A binder for this site on the Spo0A C-terminal domain-containing protein of Anaerostipes caccae has to cover a largely polar, helical surface rich in basic side chains. Such groups are costly to take out of water unless the binder supplies partners for them. All structures and binding outcomes described here were predicted from modeled complexes, and none was measured.

Target sequence: MIHINQLLNQTVSGTQHLDLSGKISKLLKQLGITPNLKGYLYLRQAIEIGVRDPSVFDGITKRLYPHIAEQNHTTSTSVERTIRHAIDTVWSKGNKELFWSITQTCTMERPTNSQFIIQLAEYFTEY

Starting nanobody (VHH), numbered sequentially along its chain: QVQLVESGGGLVQSGDSLRLSCTASGRSVSDLDMGWYRQAPGKRRELVADIYNPENINYADSVKGRFTISRDNTKDTVYLQMNSLKPEDTAVYYCNALDLETGEEYWGKGTQVTVSS

This is the structural model for those sequences.
Amino acid sequence: MIHINQLLNQTVSGTQHLDLSGKISKLLKQLGITPNLKGYLYLRQAIEIGVRDPSVFDGITKRLYPHIAEQNHTTSTSVERTIRHAIDTVWSKGNKELFWSITQTCTMERPTNSQFIIQLAEYFTEY
Amino acid sequence: QVQLVESGGGLVQSGDSLRLSCTASGRSVSDLDMGWYRQAPGKRRELVADIYNPENINYADSVKGRFTISRDNTKDTVYLQMNSLKPEDTAVYYCNALDLETGEEYWGKGTQVTVSS
Repeated sequence: MIHINQLLNQTVSGTQHLDLSGKISKLLKQLGITPNLKGYLYLRQAIEIGVRDPSVFDGITKRLYPHIAEQNHTTSTSVERTIRHAIDTVWSKGNKELFWSITQTCTMERPTNSQFIIQLAEYFTEY
Repeated sequence: QVQLVESGGGLVQSGDSLRLSCTASGRSVSDLDMGWYRQAPGKRRELVADIYNPENINYADSVKGRFTISRDNTKDTVYLQMNSLKPEDTAVYYCNALDLETGEEYWGKGTQVTVSS
């Protein structure tokens, strides 16, 4: 599969977040989520926040989405709708096999929004 | 600029059905995520259902199995078929359109649905 570990080796100043955002962006594009969708931006933010502070995953709807909504001057409901559409794009037109490959899930069924975000955040935390 | 106009609200009895319609003007809505929200007095506005296409439909848990959202892009219209209505469904129902590329939202003025026991 793609050598994401090679991309992680370029941490220059020790700031994980600069390299991390770019790696998340590349993966979202490879999954088939186009950068012109707001869901691309919201997913990058969601995954990055989850890598920094996994405790947000105890309340994605009550904690994570409201935080993203505040950053982007929108509502939690609009964030959820927009993220759901982006993930649906992966399962309709994108590379769901890549998702399965990097997250080592037992099934190729469409994950919930929460599962998608959590599994990708865990992947970037381990690598 | 999009204008959204709801119709079909009214007063019905518990167990009745009602169909809401929302017609858009100003631009085609075929590329927008269309939805219905509702707000009861003293409560937050909540999402009831949304539809992008027949394979991308979502419902609030409280209405699953009773409500059906659909759209007819040739008429720029979205529908909410509400079956087995309960007094708890009493609210102002708002049509909503969301642009998934820009984040822009458009709202109708709302239509009252009242379900008596």

The starting design was the initial reference. It surrounded target Arg81 with binder Asp33, Tyr37, Leu47, Asp50, Asn96, Leu98 and Glu105. Its CDR2 faced target Arg84, His85 and Asp88, while CDR3 reached target Asn36 and Lys38.

## Variant 1

With D50T in CDR2 and N96G in CDR3, predicted binding was far weaker. Binder Asp50 had packed against target Arg81 and formed a salt bridge with Arg84, while binder Asn96 had hydrogen-bonded to Arg81. The variant could not be placed reliably, plausibly because the arginines lost polar partners.

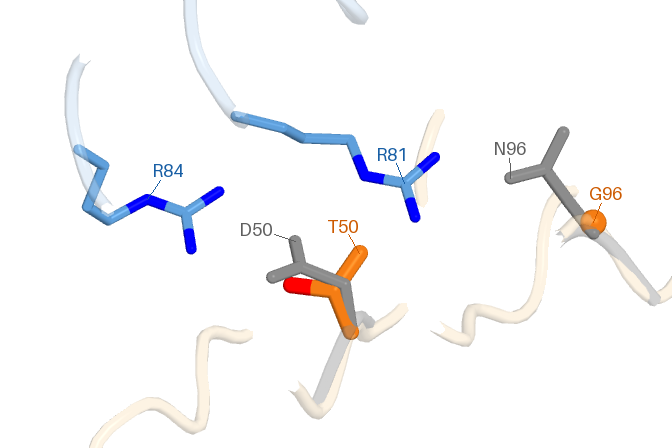
D50T and N96G overlaid on the earlier pose near target Arg81 and Arg84, with old side chains gray, new ones orange and target residues blue. Throughout, dashed lines are the polar contacts of just the one model drawn; the text follows the consensus of the predictions, so the two can differ.

## Variant 2

D50G, L98A and L100I greatly underperformed in silico, with no dependable pose. Besides removing the Asp50 carboxylate, they altered CDR3, where Leu98 had rested against target Ser78 and Arg81. Binder Leu100 had covered target Thr82 and His85, its backbone hydrogen-bonded to that of Lys38. Lost charge and poorer packing may both have contributed.

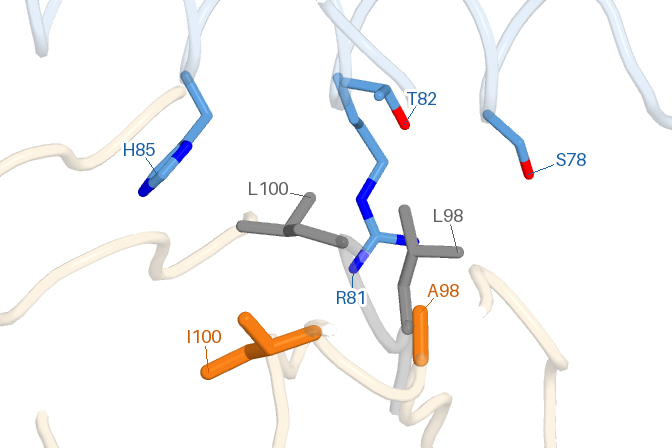
L100I and L98A on the earlier pose, beside target Ser78, Arg81, Thr82 and His85.

## Variant 3

The CDR3 edits L100Q, G103Y and E105W came out far behind in the prediction. Binder Glu105 had hydrogen-bonded to target Ser78 and paired with Arg81's charge, while Gly103 only grazed target Lys38. The complex became uncertain, perhaps from added bulk, the missing acid or a polar replacement for Leu100.

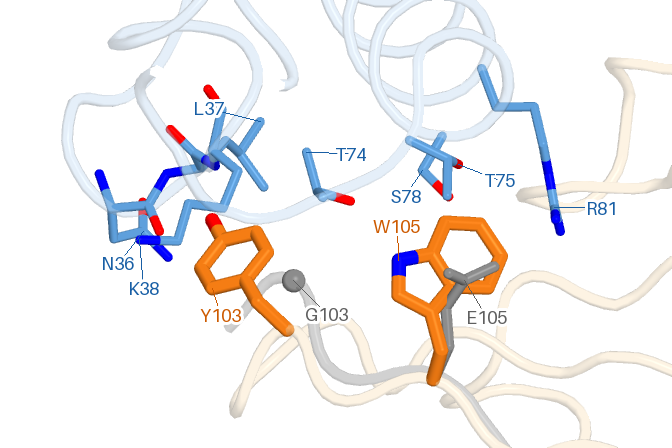
E105W and G103Y on the earlier pose, with target residues including Lys38, Ser78 and Arg81.

## Variant 4

Predicted affinity was much lower with M34F in CDR1 and L98I and T102R in CDR3. Binder Met34 and Thr102 had only marginal contact with target Arg81 and Lys38, respectively. No convincing pose emerged. Isoleucine's different branching may have spoiled the fit of Leu98, or arginine may have been repelled by Lys38.

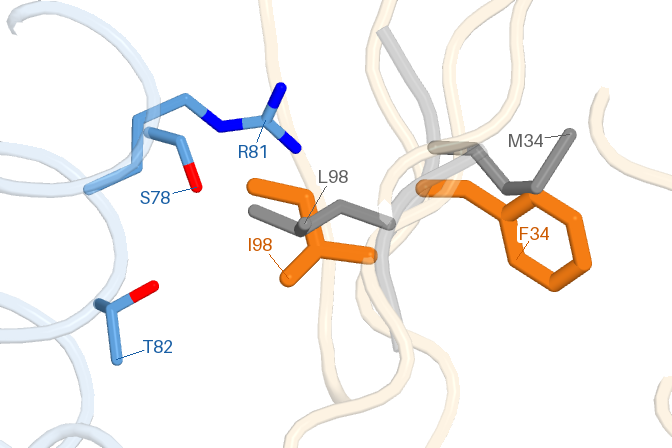
L98I and M34F near target Ser78, Arg81 and Thr82.

## Variant 5

L98S with T102E also gave far weaker predicted binding and an unresolved complex. An acid near target Lys38 looks complementary, but it came at the same time as a small polar replacement for binder Leu98. Lost packing against target Ser78 and Arg81 is a plausible cause.

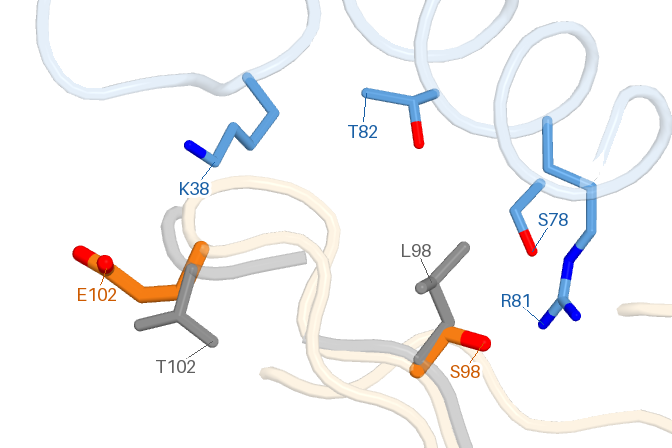
L98S and T102E on the earlier pose, near target Lys38, Ser78, Arg81 and Thr82.

## Variant 6

D33W in CDR1, with Y52F and N58Y in CDR2, fell far behind in the prediction. Binder Asp33 had held target Arg81 through a salt bridge and a backbone hydrogen bond; binder Tyr52 and Asn58 had lain against target His85 and Arg84. The pose became unreliable, possibly because tryptophan crowded Arg81.

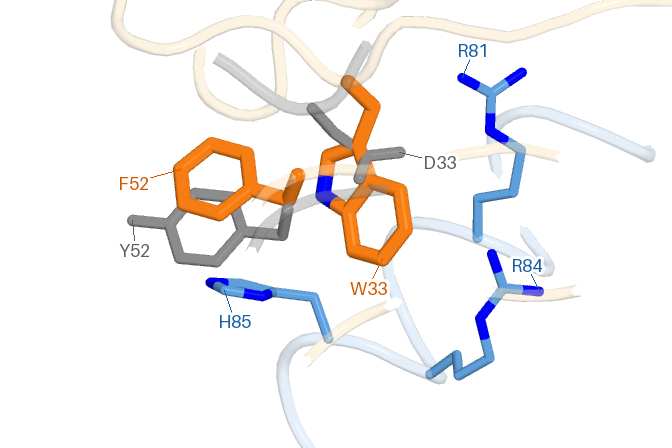
D33W and Y52F beside target Arg81, Arg84 and His85.

## Variant 7

Y52F and N56D, both in CDR2, left predicted affinity about the same, and the reference stayed. Binder Phe52 still packed against target His85, suggesting the tyrosine hydroxyl was dispensable. Binder Asn56 had hydrogen-bonded to target Asp88; Asp56 bonded to His85 instead, with possible repulsion from the nearby Asp88.

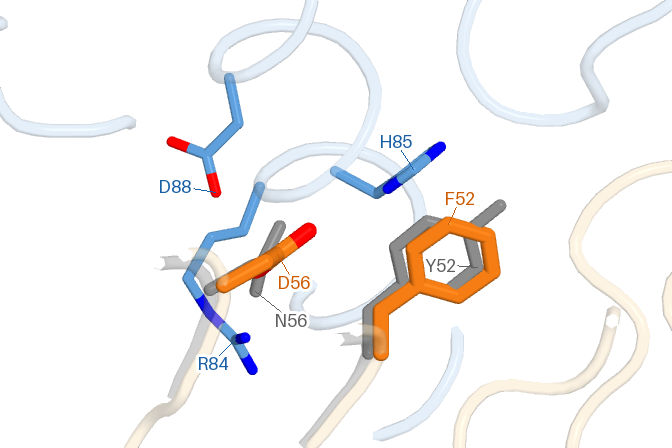
N56D and Y52F near target Arg84, His85 and Asp88.

## Variant 8

D33L, N58Y and E105D outperformed the reference in silico and were carried forward. Binder Leu33 kept the backbone hydrogen bond to target Arg81 but exchanged the salt bridge for packing, while binder Asp50 gained a salt bridge to that arginine. The shorter Asp105 preserved the bonds to target Ser78 and Arg81, and Tyr58 packed against target Arg84. Arginine has a hydrocarbon stem as well as a charged tip, so a mix of nonpolar and acidic neighbors may suit it, though no edit was isolated.

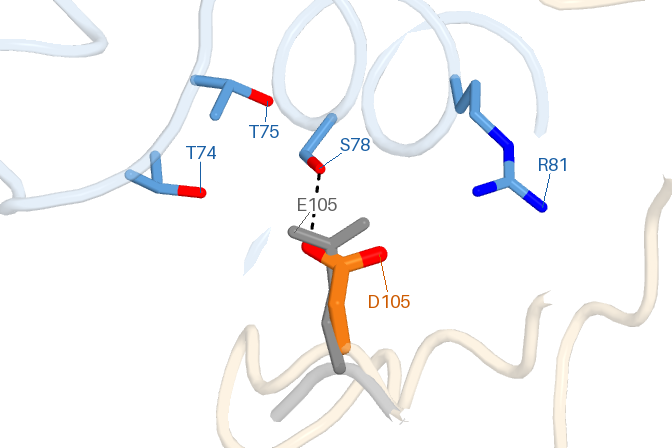
E105D beside target Thr74, Thr75, Ser78 and Arg81.

## Variant 9

L100Q and D105L made predicted binding far weaker. Binder Gln100 kept the backbone bond to target Lys38 and added a hydrogen bond to His85, as did binder Asn56, but the packing on target Thr82 disappeared. Leu105 only brushed target Ser78 and could not pair with Arg81. The new bonds apparently did not repay these losses.

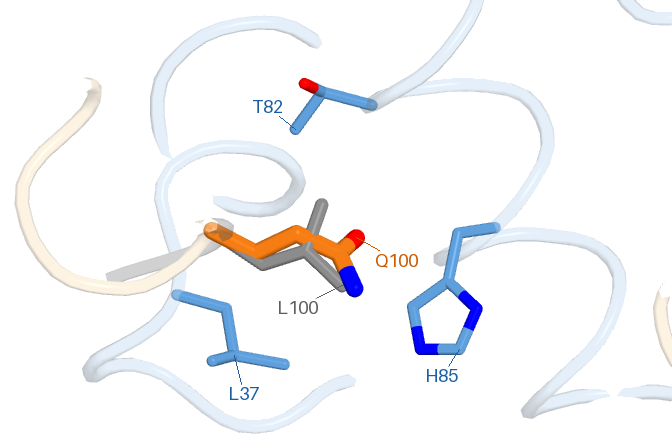
L100Q near target Leu37, Thr82 and His85.

## Variant 10

Predicted affinity was lower with L33D, Y52F and N56S. Binder Asp33 regained its salt bridge to target Arg81, but binder Asp105 lost its own, and binder Glu101 stopped packing against target Leu37. Phe52 and Ser56 kept their predecessors' contacts with target His85 and Asp88. This hints that aspartate at 33 competed with the other acids for Arg81.

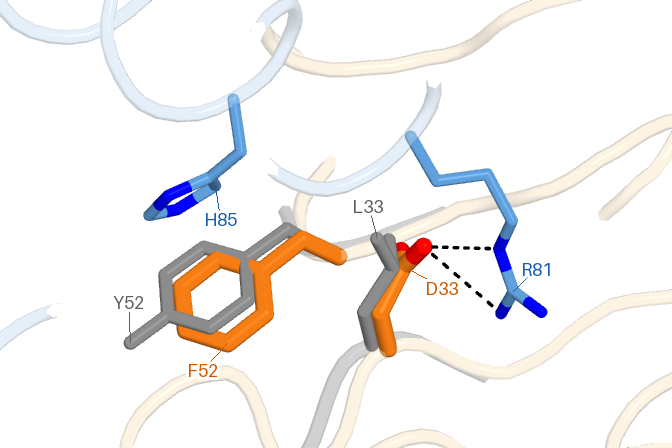
L33D and Y52F beside target Arg81 and His85.

## Variant 11

L32D in CDR1 with N56S came out ahead in the prediction and became the reference. Binder Ser56 retained the hydrogen bond to target Asp88 and also packed against it, perhaps because a short, neutral donor fits closely. Neither leucine nor aspartate at binder position 32 touched the target consistently, so contacts do not explain any part that edit played.

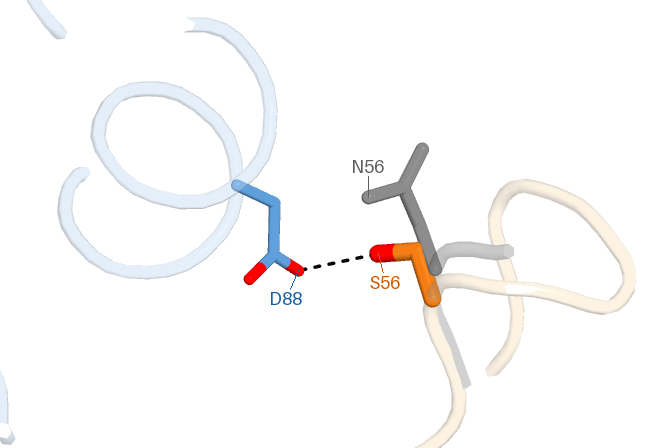
N56S beside target Asp88.

## Variant 12

Y52R and Y58M underperformed in silico. Binder Arg52 kept the packing on target His85 and added a hydrogen bond, while Met58 still lay against target Arg84. The contacts alone do not explain the decline; flexible chains may have served less well than rings, or positive charge may have been unwelcome.

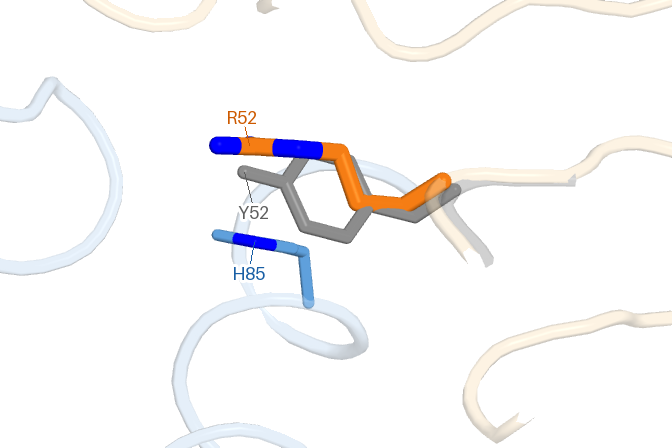
Y52R beside target His85.

## Variant 13

For the CDR1 edits L33M and G35L, predicted binding was much weaker, and no trustworthy pose remained. Binder Leu33 had packed against target Arg81, and Gly35 had just reached it. A side chain at 35 may have intruded on the arginine's space.

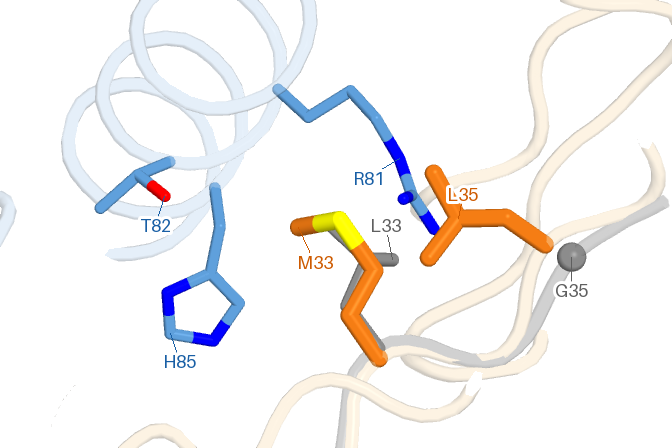
L33M and G35L on the earlier pose, near target Arg81, Thr82 and His85.

## Variant 14

L98N and L100R gave far lower predicted affinity and an uncertain complex. These binder leucines had covered target Ser78, Arg81, Thr82 and His85. Their polar replacements probably fitted that stretch poorly, and Arg100 added positive charge near a basic surface.

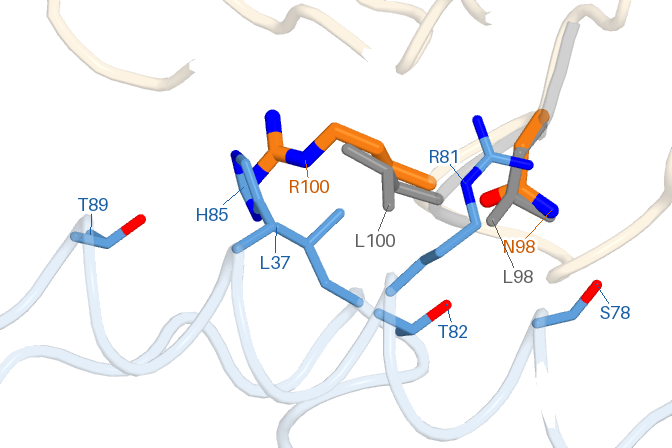
L100R and L98N on the earlier pose, with target residues including Ser78, Arg81, Thr82 and His85.

## Variant 15

D50G with Y52A ranked far behind in the prediction, without a reliable pose. Binder Asp50 had by now bridged target Arg81 and Arg84, and Tyr52 had covered target His85. Trimming both likely left CDR2 with too little grip.

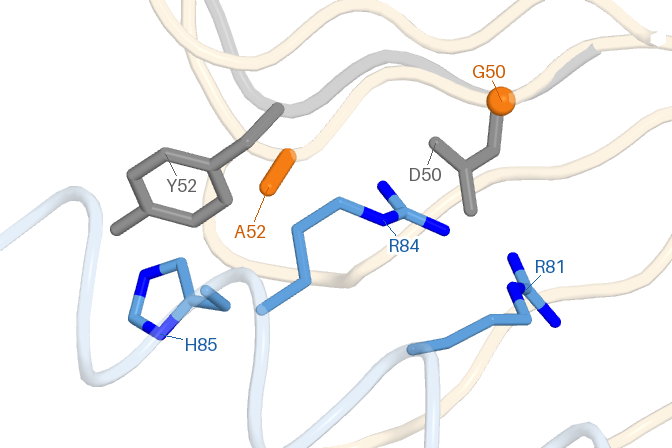
D50G and Y52A on the earlier pose, beside target Arg81, Arg84 and His85.

## Variant 16

L100W and G103S greatly underperformed in silico, and the binder shifted. Trp100 left the leucine's contacts with target Lys38, Thr82 and His85 to pack against Lys93, which also paired with binder Asp31. Binder Ser103 hydrogen-bonded to the Lys38 backbone. However, binder Leu33 lost its backbone bond to target Arg81, and Tyr37 and Asp50 lost their packing on target Thr77 and Arg81. Tryptophan may have been too large for the original arrangement.

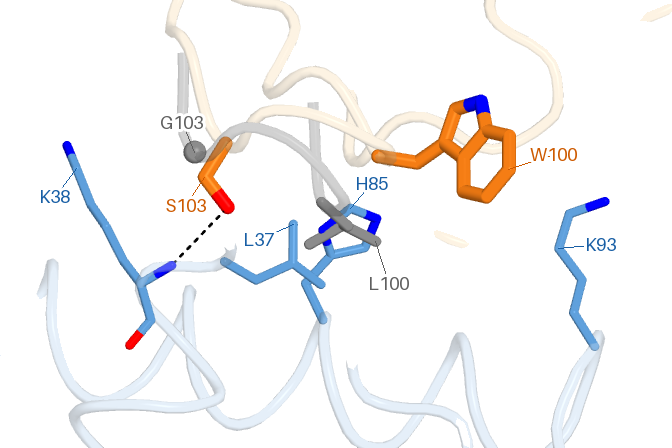
L100W and G103S, with the old binder overlaid on the new pose, near target Leu37, Lys38, His85 and Lys93.

## Variant 17

With G35W, S56H and L100Y, predicted binding was far weaker and the binder's placement unclear. Rings replaced binder Gly35 beside target Arg81, Ser56 against Asp88, and Leu100 over Thr82 and His85. Crowding at any of these positions could have been responsible.

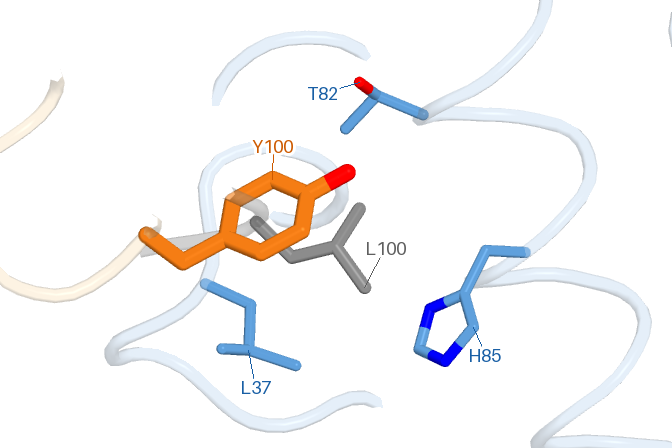
L100Y on the earlier pose, near target Leu37, Thr82 and His85.

## What the target favors

Variant 11 was the best design overall, carrying L32D, D33L, N56S, N58Y and E105D. Its predicted binding was far stronger than the starting design's, and its interface was modeled with confidence.

Final sequence: QVQLVESGGGLVQSGDSLRLSCTASGRSVSDDLMGWYRQAPGKRRELVADIYNPESIYYADSVKGRFTISRDNTKDTVYLQMNSLKPEDTAVYYCNALDLETGEDYWGKGTQVTVSS

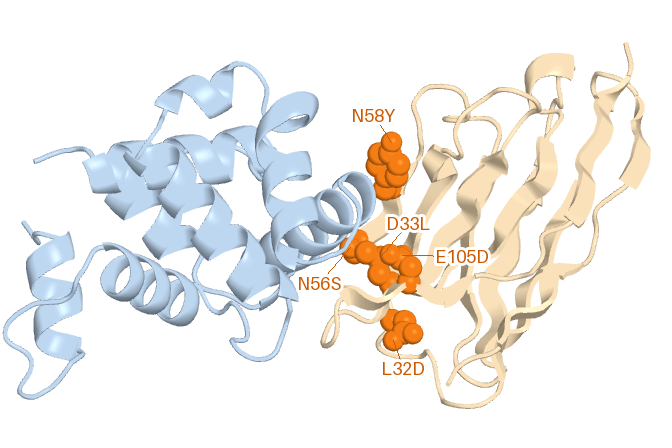
The final complex, with the target pale blue, the binder pale orange and side chains that differ from the start as orange spheres.

The predictions favor a mixed pocket around target Arg81: acids at binder 50 and 105, hydrogen bonds from Tyr37, Asn96 and the backbone at 33, and packing from leucines at 33, 47 and 98. Binder Asp50 also serves target Arg84, and Asp105 serves Ser78. Around that center, they favor binder Leu100 over target Thr82 and His85, aromatic rings at 52 and 58 against His85 and Arg84, and a small neutral donor at 56 for Asp88.

They argue against removing the acids at 50 or 105, replacing Leu98 or Leu100, adding bulk at Gly35, or placing new arginines near this basic surface. Every variant combined edits, so these preferences for individual positions remain inferences.